# Changing an Antibody Fv That Faces Tubulin-Specific Chaperone A

The target is tubulin-specific chaperone A from Percomorphaceae.

Target sequence: MREAVHSGLCLSLPLTTIRLLPVVERRLAKEESTYKTEAKEQEEKIERMKAEAGDEYVIKKQMEVLQESKMMIHDSHRRLVTAHSALVQILETEEDLNESEEYKEAKNILDSLKSVM

Starting antibody Fv, heavy and light variable domains, each chain numbered sequentially from its first residue: VH: DVQLQESGPSLVKPSQTLSLTCSVTGDSIALSYWSWIRKFPGNRLEYMGYVLLPGVKNYNPSLKSRISITRDTSKNQYYLDLNSVTTEDTATYYCANYNLQYWGQGTLVTVSA VL: DIVLTQSPATLSVTPGNSVSLSCRASQSIIGFLHWYQQKSHESPRLLIKYASTLLSGIPSRFSGSGSGTDFTLSINSVETEDFGMYFCQQSLGNLLTFGGGTKLEIK

The predicted pose of the binder on its target:
């Protein structure tokens, strides 16, 4: 009720979600990839510090940063899987909208992201 | 900086609908998860649910039949509606972002005859 | 639901002393445990995310540790501004849940 009145757009509520959920999905995929890259760089940095007999306190602090990055990968992946599942479900439920540009674009994005899942 | 602010009535009668607004500044609500949390007398916190997009939301099962979280991206606001309230719904209500890092100031809602 | 049990319920401490607050989860939450401070008439303030990561602007006297089911928030040399409620919160489950809180008060 409020969503239709407060949207400020003429799109139906299903079409709004079909248009925007793929954008959320792409952002989460990029977020996950960024954390994976950061974690890899942090792991390499820690290994160099250990090999050079670096300060144990500094190494411990770097390991805490790495742990956070690993948790962020996990969290981003879960949100990505949830968004992907929601997109699959709405496209199945709203199959009558399959001629809309929003539906076609969402389907293309869904198919393109399947390999990353 | 993201800022959130709750608004709405401070007193609601039993059986009515409690309706609150969260106004968000410093970021767009369009593509992020937005939450409602409440704190009861006695300091118990309860996560109420979130909304991402129309039809993409998740509610605390204990509130599922009574709760609705909606949004208006043109006003950058999102809303809480809690139907059929009782005195047990008396609490301070907070809006917050997806990872509960940014919270509103909270608004006390008393349910009383 | 994942239940978080905080102990003690109340902890009285003289400023300058160190304290530890416990949070135990009913099942493993890996490292998806976060700590909040809430002072009277204020909203909760996130202190630590993912068990041990201190948020920017939070004093270094705060630290977090633990994994799995047992978590600890430590405050080294408590200051008068630290008194208030402390809550843990988990984000592994579908439903986010909070612990019952520990009140940190002046002795």
């Amino acid at each position: 009720m409020r969503e239709a009145v407060h949207s400020g757009l003429c799109l139906s509520l299903p079409l709004t979600t079909i248009r925007l959920l793929p954008v959320v999905e792409r952002r989460l995929a990029k977020e996950e990839s960024t954390y994976k890259t950061e974690a890899k760089e942090q792991e390499e940095k820690i290994e160099r510090m250990k090999a050079e007999a670096g300060d144990e306190y500094v190494i411990k602090k770097q390991m805490e940063v790495l742990q956070e990055s690993k948790m962020m990968i996990h969290d981003s992946h879960r949100r990505l899987v949830t968004a992907h599942s929601a997109l699959v479900q709405i496209l199945e439920t709203e199959e009558d909208l399959n001629e809309s540009e929003e539906y076609k674009e969402a389907k293309n994005i869904l198919d393109s992201l399947k390999s990353v899942m | 900086d993201v800022q959130l602010q709750e608004s709405g009535p401070s007193l609601v009668k039993p059986s009515q609908t409690l309706s609150l607004t969260c106004s968000v500044t410093g970021d767009s609500i369009a593509l992020s998860y937005w939450s409602w949390i409440r704190k009861f007398p006695g300091n118990r916190l309860e996560y109420m649910g979130y909304v991402l997009l129309p039809g993409v939301k998740n509610y605390n099962p204990s509130l599922k039949s009574r709760i609705s979280i909606t949004r208006d991206t043109s006003k950058n606001q999102y809303y809480l509606d809690l139907n059929s309230v009782t005195t047990e719904d008396t609490a301070t209500y907070y809006c917050a972002n997806y990872n509960l890092q940014y919270w509103g100031q909270g608004t006390l809602v008393t349910v009383s005859a | 639901d994942i239940v978080l049990t905080q102990s003690p319920a109340t902890l009285s401490v003289t400023p300058g002393n160190s304290v530890s607050l416990s949070c135990r989860a009913s099942q493993s939450i890996i490292g998806f445990l976060h700590w909040y401070q809430q002072k009277s008439h204020e909203s909760p303030r996130l202190l630590i995310k993912y068990a041990s990561t201190l948020l920017s602007g939070i004093p270094s006297r705060f630290s977090g540790s633990g994994s799995g089911t047992d978590f600890t928030l430590s405050i080294n040399s408590v200051e008068t501004e630290d008194f208030g409620m402390y809550f843990c919160q988990q984000s592994l489950g579908n439903l986010l849940t909070f612990g019952g809180g520990t009140k940190l008060e002046i002795k």

Every structure and effect described here is computed by a structural model; the effects are likely, but none has been verified by measurement.

## 1. Light-chain F32Y

Light-chain Phe32 sits in CDR-L1, where its ring rests against the target's Met71, His74 and Asp75. The change to tyrosine keeps the ring and adds a hydroxyl. The light-chain F32Y variant is predicted to be detrimental, by a plain margin, so the starting design remains the incumbent. Tyr32 keeps all its predecessor's contacts and gains a hydrogen bond to target His74. Across the interface, heavy-chain Pro54 loses its contacts with target Glu3 and Thr16, and heavy-chain Asp72 loses a hydrogen bond to target His6. One possible reason is that the added polar group is poorly placed beside a nonpolar methionine, a cost the new hydrogen bond doesn't repay.

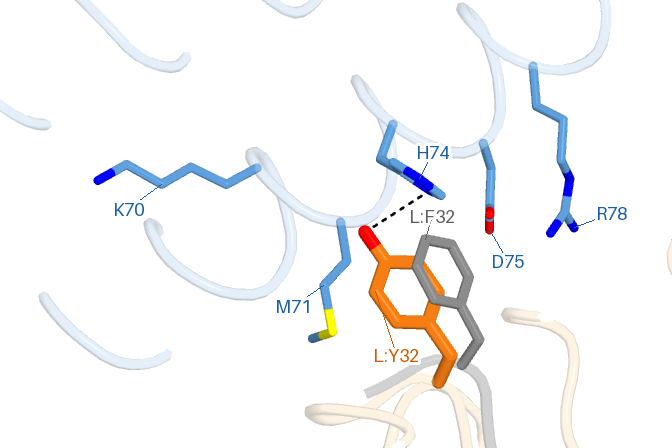
Light-chain F32Y, with the old side chain in gray, the new one in orange and target residues Lys70, Met71, His74, Asp75 and Arg78 in blue. Only one of the repeated predictions is pictured each time, with dashes for its possible hydrogen bonds; the text follows the consensus of the predictions, so the two can differ.

## 2. Heavy-chain L31Y + light-chain S91D

Heavy-chain Leu31, in CDR-H1, lies against target Leu20, Val24 and Arg27. Light-chain Ser91, in CDR-L3, uses its backbone to hydrogen-bond target Arg78. This mutant replaces the first with a larger, aromatic tyrosine and the second with a negatively charged aspartate. The double mutant is predicted to grip the target far less tightly, and the incumbent stays. The model cannot settle on a reliable placement for it, so there are no new contacts to read and no way to divide the blame between the two changes.

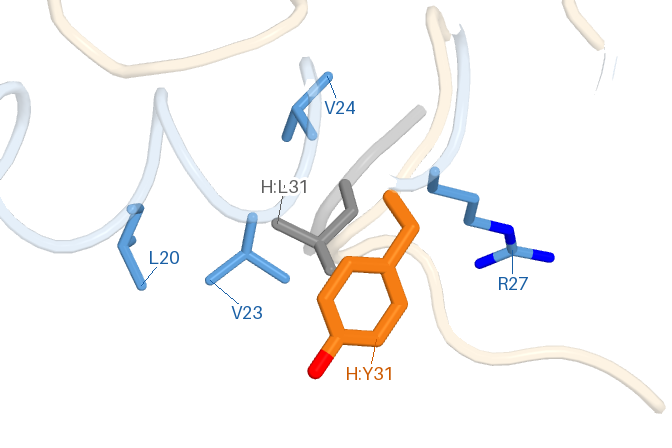
Heavy-chain L31Y beside target residues Leu20, Val23, Val24 and Arg27.

## 3. Heavy-chain L53G + heavy-chain Y98H

Heavy-chain Leu53, in CDR-H2, covers target Thr17, Leu20 and Leu21. Heavy-chain Tyr98, in CDR-H3, lies against target Arg79. Here glycine removes the first side chain altogether, and histidine replaces the second. The predicted affinity conferred by L53G + Y98H trails that of the incumbent by a wide margin, and the incumbent is kept. Again the model finds no dependable pose. Glycine has nothing with which to cover the target's leucines, which may contribute, but the histidine changes at the same time and neither effect is isolated.

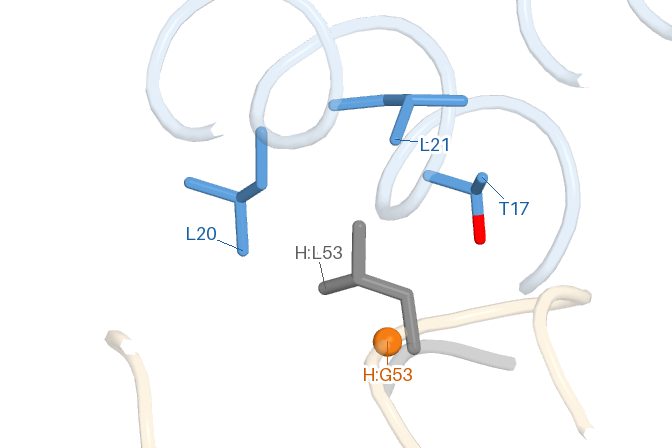
Heavy-chain L53G, laid onto the earlier design's pose, beside target residues Thr17, Leu20 and Leu21.

## 4. Heavy-chain Y33I + light-chain I30V

Heavy-chain Tyr33, in CDR-H1, makes only slight contact with target Leu28 and Arg79, and light-chain Ile30, in CDR-L1, just grazes target Met71. The mutant swaps the tyrosine for isoleucine, which is nonpolar but not aromatic, and trims the isoleucine to valine. The model says this pair weakens the interface severely, and the incumbent is unchanged. No trustworthy placement emerges. The original contacts are too light to explain so large a predicted loss, and the cause stays open.

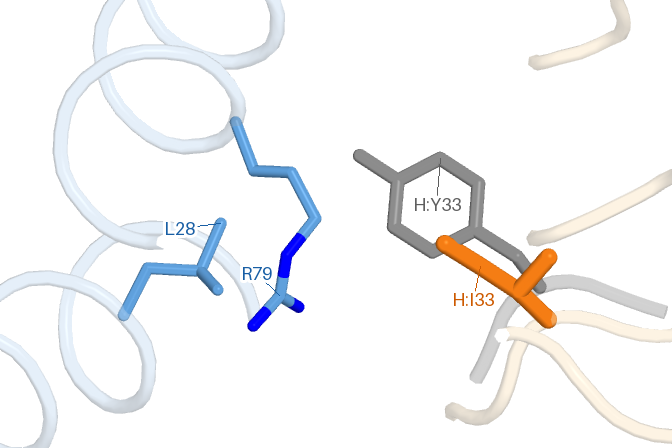
Heavy-chain Y33I, laid onto the earlier design's pose, beside target residues Leu28 and Arg79.

## 5. Light-chain Y50F

Light-chain Tyr50, in CDR-L2, rests on target Met71 and Met72. Phenylalanine keeps the ring and drops the hydroxyl. One would expect the Y50F mutant to bind the target more tightly than the incumbent, by a plain margin, and it becomes the new incumbent. Phe50 still covers both methionines and now also touches target Glu68, while heavy-chain Asp72 loses its contacts with target His6. The likely reason is polarity: a ring without a hydroxyl suits the methionine surface better.

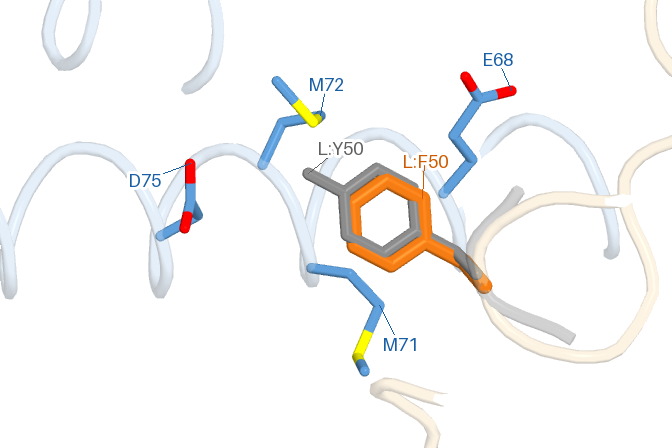
Light-chain Y50F beside target residues Glu68, Met71, Met72 and Asp75.

## 6. Heavy-chain Y33W + heavy-chain Y98D

Both heavy-chain tyrosines, Tyr33 in CDR-H1 and Tyr98 in CDR-H3, now lie against target Arg79. The mutant enlarges the first to tryptophan and replaces the second with a negatively charged aspartate. The predicted outcome is a plainly more stable complex with the target, and Y33W + Y98D is carried forward as the incumbent. Trp33 reaches target Val24 and Leu28 as well as Arg79, and Asp98 forms a salt bridge with Arg79. More nonpolar surface at one position and opposite charge at the other would both plausibly help, though the pair is tested only together.

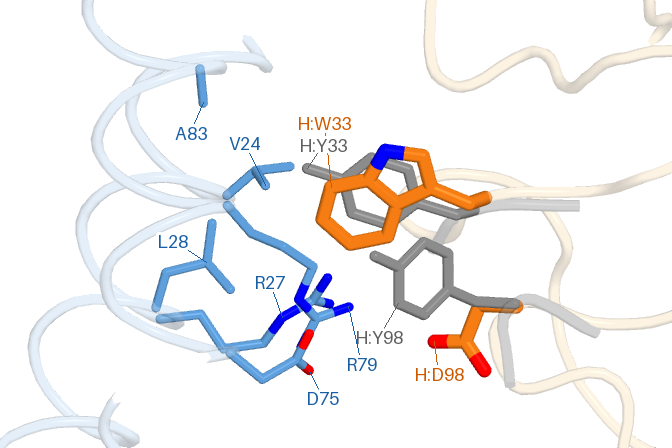
Heavy-chain Y33W and Y98D beside target residues Val24, Arg27, Leu28, Asp75, Arg79 and Ala83.

## 7. Heavy-chain L52P

Heavy-chain Leu52, in CDR-H2, sits against target Val24. Proline is also nonpolar, but it is smaller and makes the backbone more rigid. The L52P variant is predicted to be strongly detrimental, and the incumbent stands. The model gives no reliable pose, so the new contacts are unknown. Since this is the only change, the predicted loss belongs to it; proline's rigidity, perhaps unsuited to this loop, is a reasonable suspect.

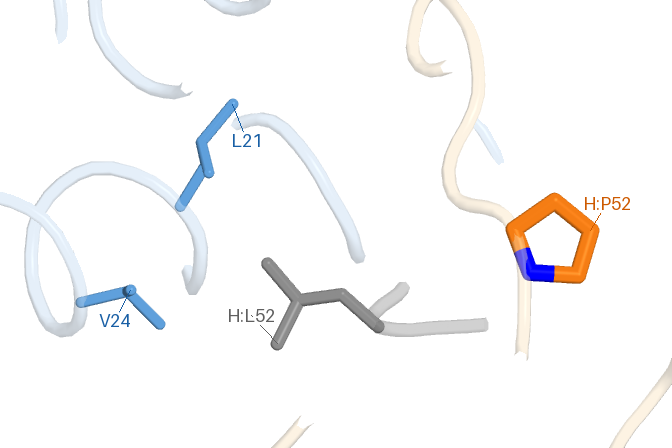
Heavy-chain L52P, laid onto the earlier design's pose, beside target residues Leu21 and Val24.

## 8. Heavy-chain W33E + light-chain G31K

Heavy-chain Trp33 covers target Val24, Leu28 and Arg79, while light-chain Gly31, in CDR-L1, only brushes target Met71. This mutant puts a negative glutamate at the first position and a long, positive lysine at the second. It is predicted to grip the target far less tightly, and the incumbent remains. Glu33 keeps only a faint contact with Arg79. Lys31 gains a hydrogen bond to target Gln67, but light-chain Ser91 and Leu92 lose their backbone hydrogen bonds to target Arg78. Losing tryptophan's nonpolar cover over Val24 and Leu28 probably matters, though the lysine could share the blame.

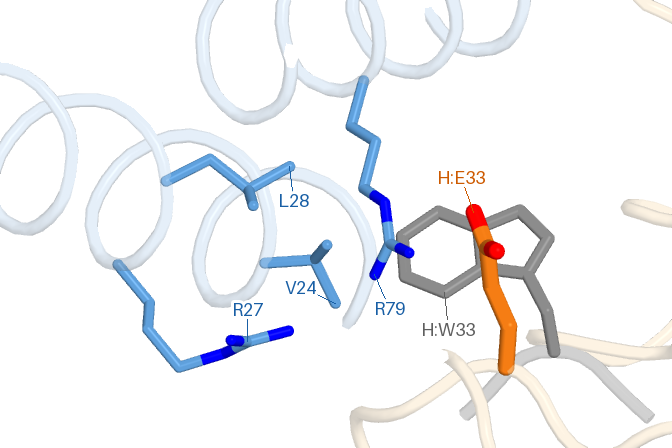
Heavy-chain W33E beside target residues Val24, Arg27, Leu28 and Arg79.

## 9. Light-chain L92F

Light-chain Leu92, in CDR-L3, meets the target through a backbone hydrogen bond to Arg78. Phenylalanine offers a larger, aromatic side chain. The predicted affinity conferred by L92F about equals that of the incumbent, which is therefore kept. The backbone bond survives and Phe92 now touches target His74, while light-chain Thr53 lets go of target Glu68. The gain and the loss may roughly cancel.

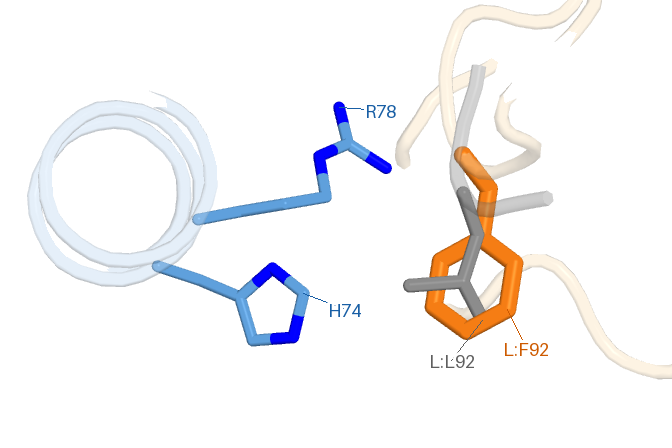
Light-chain L92F beside target residues His74 and Arg78.

## 10. Heavy-chain A30E

Heavy-chain Ala30, in CDR-H1, has no steady contact with the target. Glutamate is longer and negatively charged. The model says A30E leaves the interface essentially intact, and the incumbent does not change. Glu30 now lies against target Leu20, but a charged side chain probably gains little from a nonpolar neighbor.

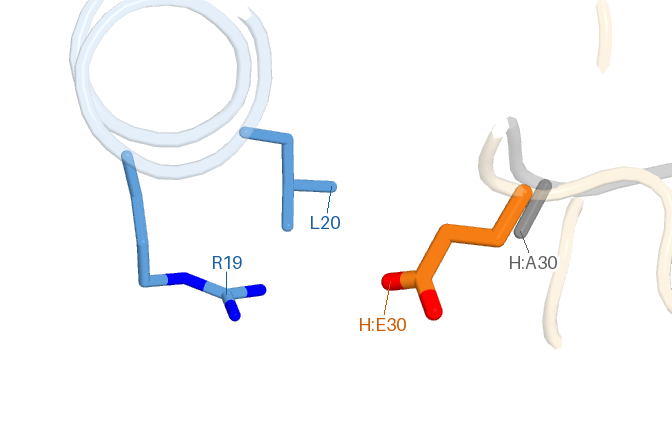
Heavy-chain A30E beside target residues Arg19 and Leu20.

## 11. Heavy-chain P54E + light-chain F50I

Heavy-chain Pro54, in CDR-H2, touches target Leu13 and Thr16, and its backbone hydrogen-bonds target Thr17. Light-chain Phe50 covers target Met71 and Met72. The mutant introduces a charged glutamate at the first position and a nonpolar, non-aromatic isoleucine at the second. One would expect it to bind the target much more weakly than the incumbent, which stays in place. Glu54 keeps only Leu13, and Ile50 keeps only Met71. Both positions lose contact, so the prediction can't be pinned on either one.

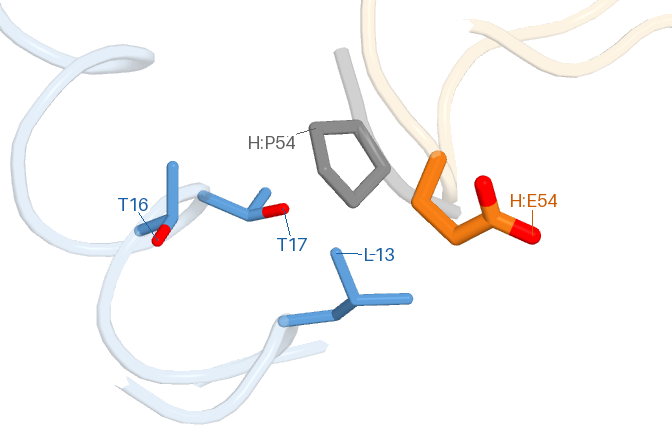
Heavy-chain P54E beside target residues Leu13, Thr16 and Thr17.

## 12. Light-chain G31L

Light-chain Gly31 still only brushes target Met71. Leucine gives it a sizeable nonpolar side chain. The predicted outcome of G31L is a plainly less stable complex with the target, and the incumbent holds. Leu31 does reach target Gln67 and Met71, but neighboring light-chain Ile30 loses its contact with Met71. The new side chain may simply displace an old one, though the contacts alone don't fully account for the predicted loss.

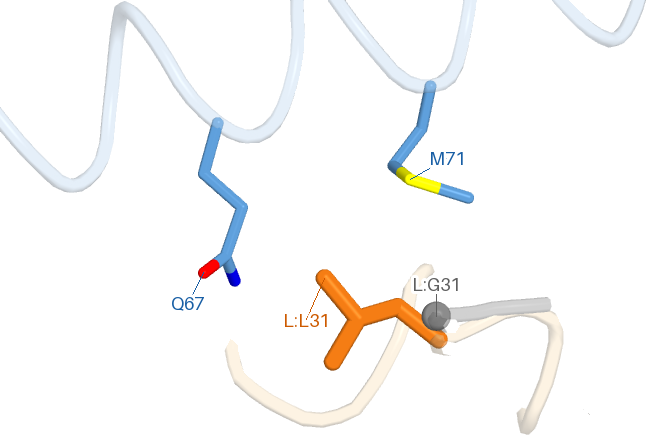
Light-chain G31L beside target residues Gln67 and Met71.

## 13. Heavy-chain L31Y + light-chain L92W

Heavy-chain Leu31 lies against target Leu20 and Val24, with a backbone hydrogen bond to target Arg27. Light-chain Leu92 keeps its backbone bond to target Arg78. The mutant places a large aromatic residue at each position. L31Y + L92W is predicted to be detrimental, plainly so, and the incumbent is retained. Tyr31 touches Leu20, Val23, Val24 and Arg27, and Trp92 adds target His74. Elsewhere, heavy-chain Pro54 loses its contact with target Thr16 and its backbone bond to Thr17. The bulkier side chains may disturb that neighboring loop, but which of them would do so is unresolved.

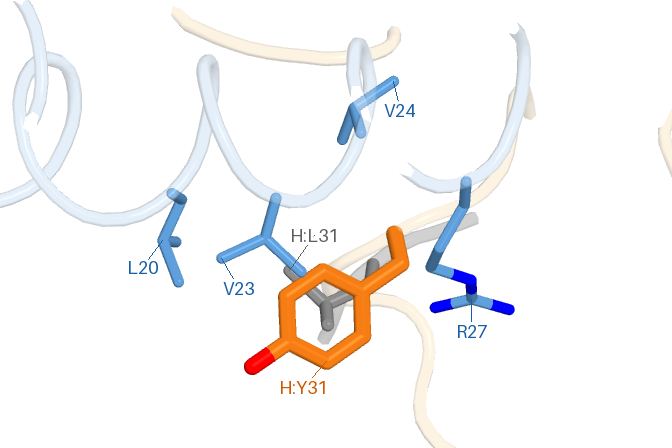
Heavy-chain L31Y beside target residues Leu20, Val23, Val24 and Arg27.

## 14. Light-chain F32L + light-chain G93T

Light-chain Phe32 touches target Met71, His74, Asp75 and Arg78, while light-chain Gly93, in CDR-L3, has only a marginal contact with Arg78. The mutant replaces the ring with a smaller nonpolar leucine and gives position 93 a small polar side chain. This form is predicted to grip the target more tightly, by a plain margin, and it becomes the incumbent. Leu32 keeps Met71 and His74, and Thr93 remains marginal. Nearby, light-chain Asn94 gains a hydrogen bond to Arg78, while heavy-chain Asp98 exchanges its salt bridge with Arg79 for a backbone hydrogen bond. Leucine's nonpolar character suits Met71, but the threonine may contribute too.

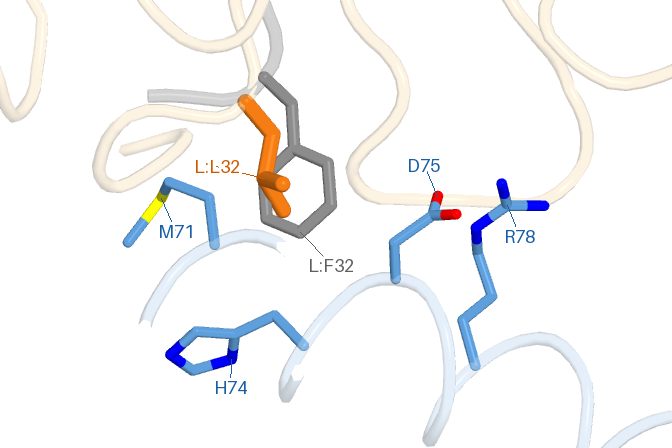
Light-chain F32L beside target residues Met71, His74, Asp75 and Arg78.

## 15. Heavy-chain P54D + light-chain L32G

Heavy-chain Pro54 touches target Glu3 and Leu13 and keeps its backbone bond to Thr17. Light-chain Leu32 covers target Met71 and His74. The mutant brings in a negative aspartate and a glycine with no side chain. Its predicted affinity plainly trails that of the incumbent, which is kept. Asp54 has only weak contact with Leu13 and Thr17, and Gly32 only a trace of contact with Met71. Light-chain Lys49 also loses its salt bridge with target Glu68. A negative charge near Glu3 is an unpromising match, but the loss at position 32 is just as plausible a cause.

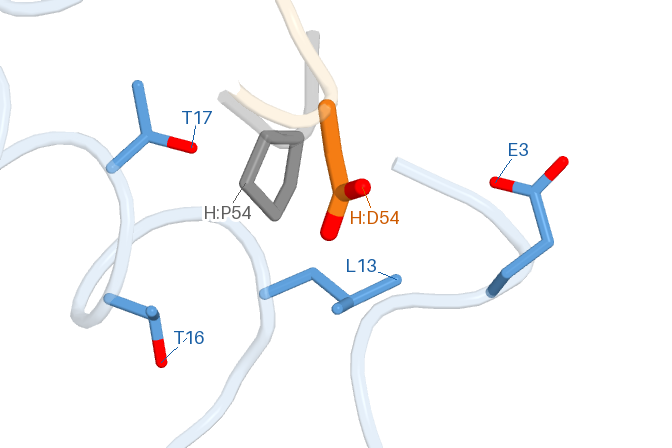
Heavy-chain P54D beside target residues Glu3, Leu13, Thr16 and Thr17.

## 16. Heavy-chain L53I + light-chain N94G

Heavy-chain Leu53 covers target Thr17, Leu20 and Leu21. Light-chain Asn94, in CDR-L3, hydrogen-bonds target Arg78 and Thr82. Isoleucine reshapes the first side chain, and glycine deletes the second. The model says this pair plainly weakens the interface, and the incumbent stays. Ile53 touches the same residues as before, whereas Gly94 has only a slight contact with Arg78. The lost polar side chain at 94 is the likelier reason, though no separate test confirms it.

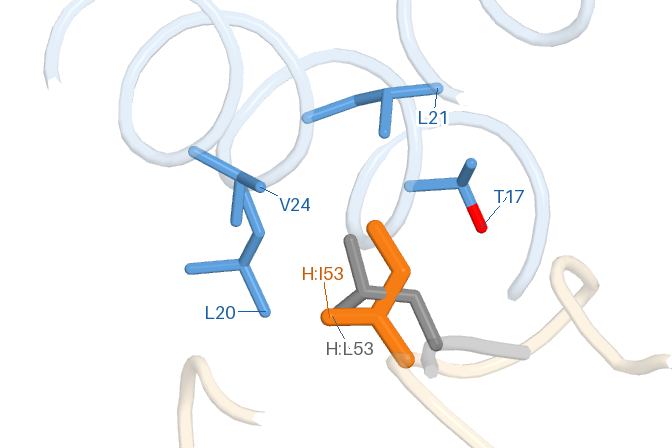
Heavy-chain L53I beside target residues Thr17, Leu20, Leu21 and Val24.

## 17. Light-chain F50N + light-chain N94K

Light-chain Phe50 covers target Met71, Met72 and Asp75, and light-chain Asn94 hydrogen-bonds target Arg78 and Thr82. The mutant puts polar asparagine at position 50 and positive lysine at 94. One would expect it to bind the target far more weakly than the incumbent, which is unchanged. No reliable pose is available. Asparagine is a poor match for methionines, and lysine would bring like charge toward Arg78; either could be responsible.

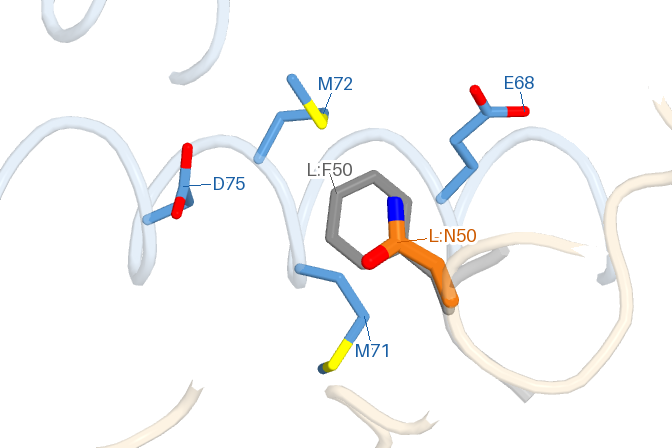
Light-chain F50N beside target residues Glu68, Met71, Met72 and Asp75.

## 18. Heavy-chain V56N + heavy-chain N99Y

Heavy-chain Val56, in CDR-H2, rests on target Ala86, and heavy-chain Asn99, in CDR-H3, grazes target Arg79. The mutant makes the first position polar and the second large and aromatic. The predicted outcome is a plainly less stable complex with the target, and the incumbent is kept. Asn56 still touches Ala86, Tyr99 gains a hydrogen bond to target Asp75 and contact with Arg79, and heavy-chain Asp98 regains its salt bridge with Arg79. These contacts look favorable, so they don't explain the result.

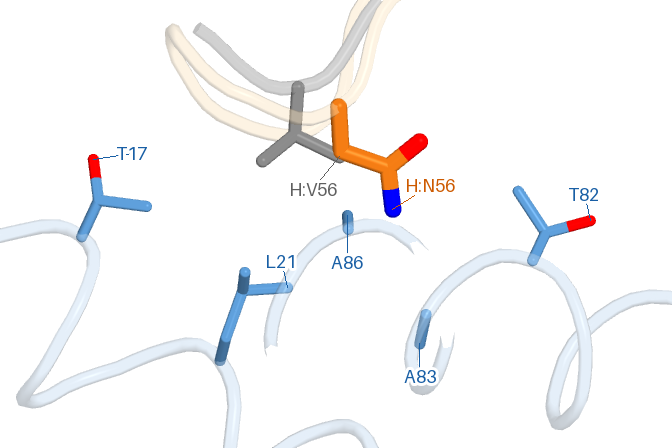
Heavy-chain V56N beside target residues Thr17, Leu21, Thr82, Ala83 and Ala86.

## The final design

The best design is the mutant from trial 14. It carries heavy-chain Y33W + Y98D and light-chain F32L + Y50F + G93T, and is predicted to bind far better than the starting design.

Final design: VH: DVQLQESGPSLVKPSQTLSLTCSVTGDSIALSWWSWIRKFPGNRLEYMGYVLLPGVKNYNPSLKSRISITRDTSKNQYYLDLNSVTTEDTATYYCANDNLQYWGQGTLVTVSA VL: DIVLTQSPATLSVTPGNSVSLSCRASQSIIGLLHWYQQKSHESPRLLIKFASTLLSGIPSRFSGSGSGTDFTLSINSVETEDFGMYFCQQSLTNLLTFGGGTKLEIK

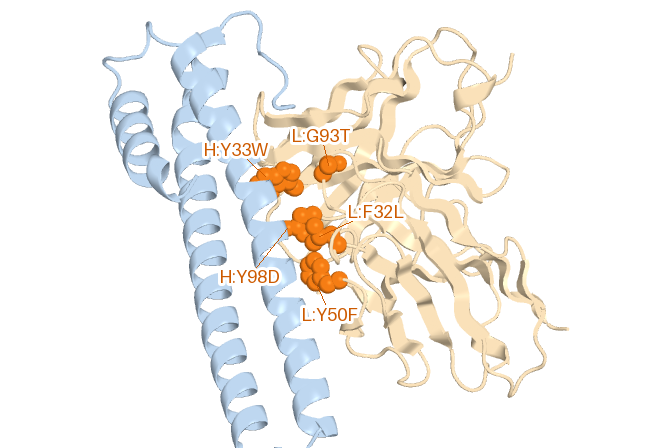
The whole final complex, with the target in pale blue, the binder in pale orange and the side chains that differ from the start as orange spheres.

## What this target wants from a binder

The predictions favor nonpolar side chains over the target's helical surface. At light-chain 50, phenylalanine beats tyrosine in a direct comparison, and the pairs that bring in isoleucine or asparagine fare far worse. At light-chain 32, tyrosine alone is unfavorable; leucine belongs to an improving pair and glycine to a losing one.

On the heavy chain, tryptophan at 33 is favored for covering Val24 and Leu28, with aspartate at 98 facing Arg79, though their gain is shared. Leucine is the best residue tried at 31, 52 and 53. Only the proline at 52 is tested alone; tyrosine at 31 loses with two different partners, and glycine and isoleucine at 53 each lose in a pair.

Proline at heavy-chain 54 is worth keeping, since both acidic replacements sit in losing pairs. So is asparagine at light-chain 94, which reaches Arg78 and Thr82; glycine and lysine there also lose in pairs. Light-chain 31 is best left as glycine: leucine alone is unfavorable, and lysine appears in a pair that does far worse. Heavy-chain 30 and light-chain 92 look more tolerant, as glutamate and phenylalanine, respectively, change little.

The predictions therefore advise against polar or charged groups facing the methionines and leucines, proline at heavy-chain 52, and bulk at light-chain 31. They also caution that an added contact is not, by itself, a sign of a better binder.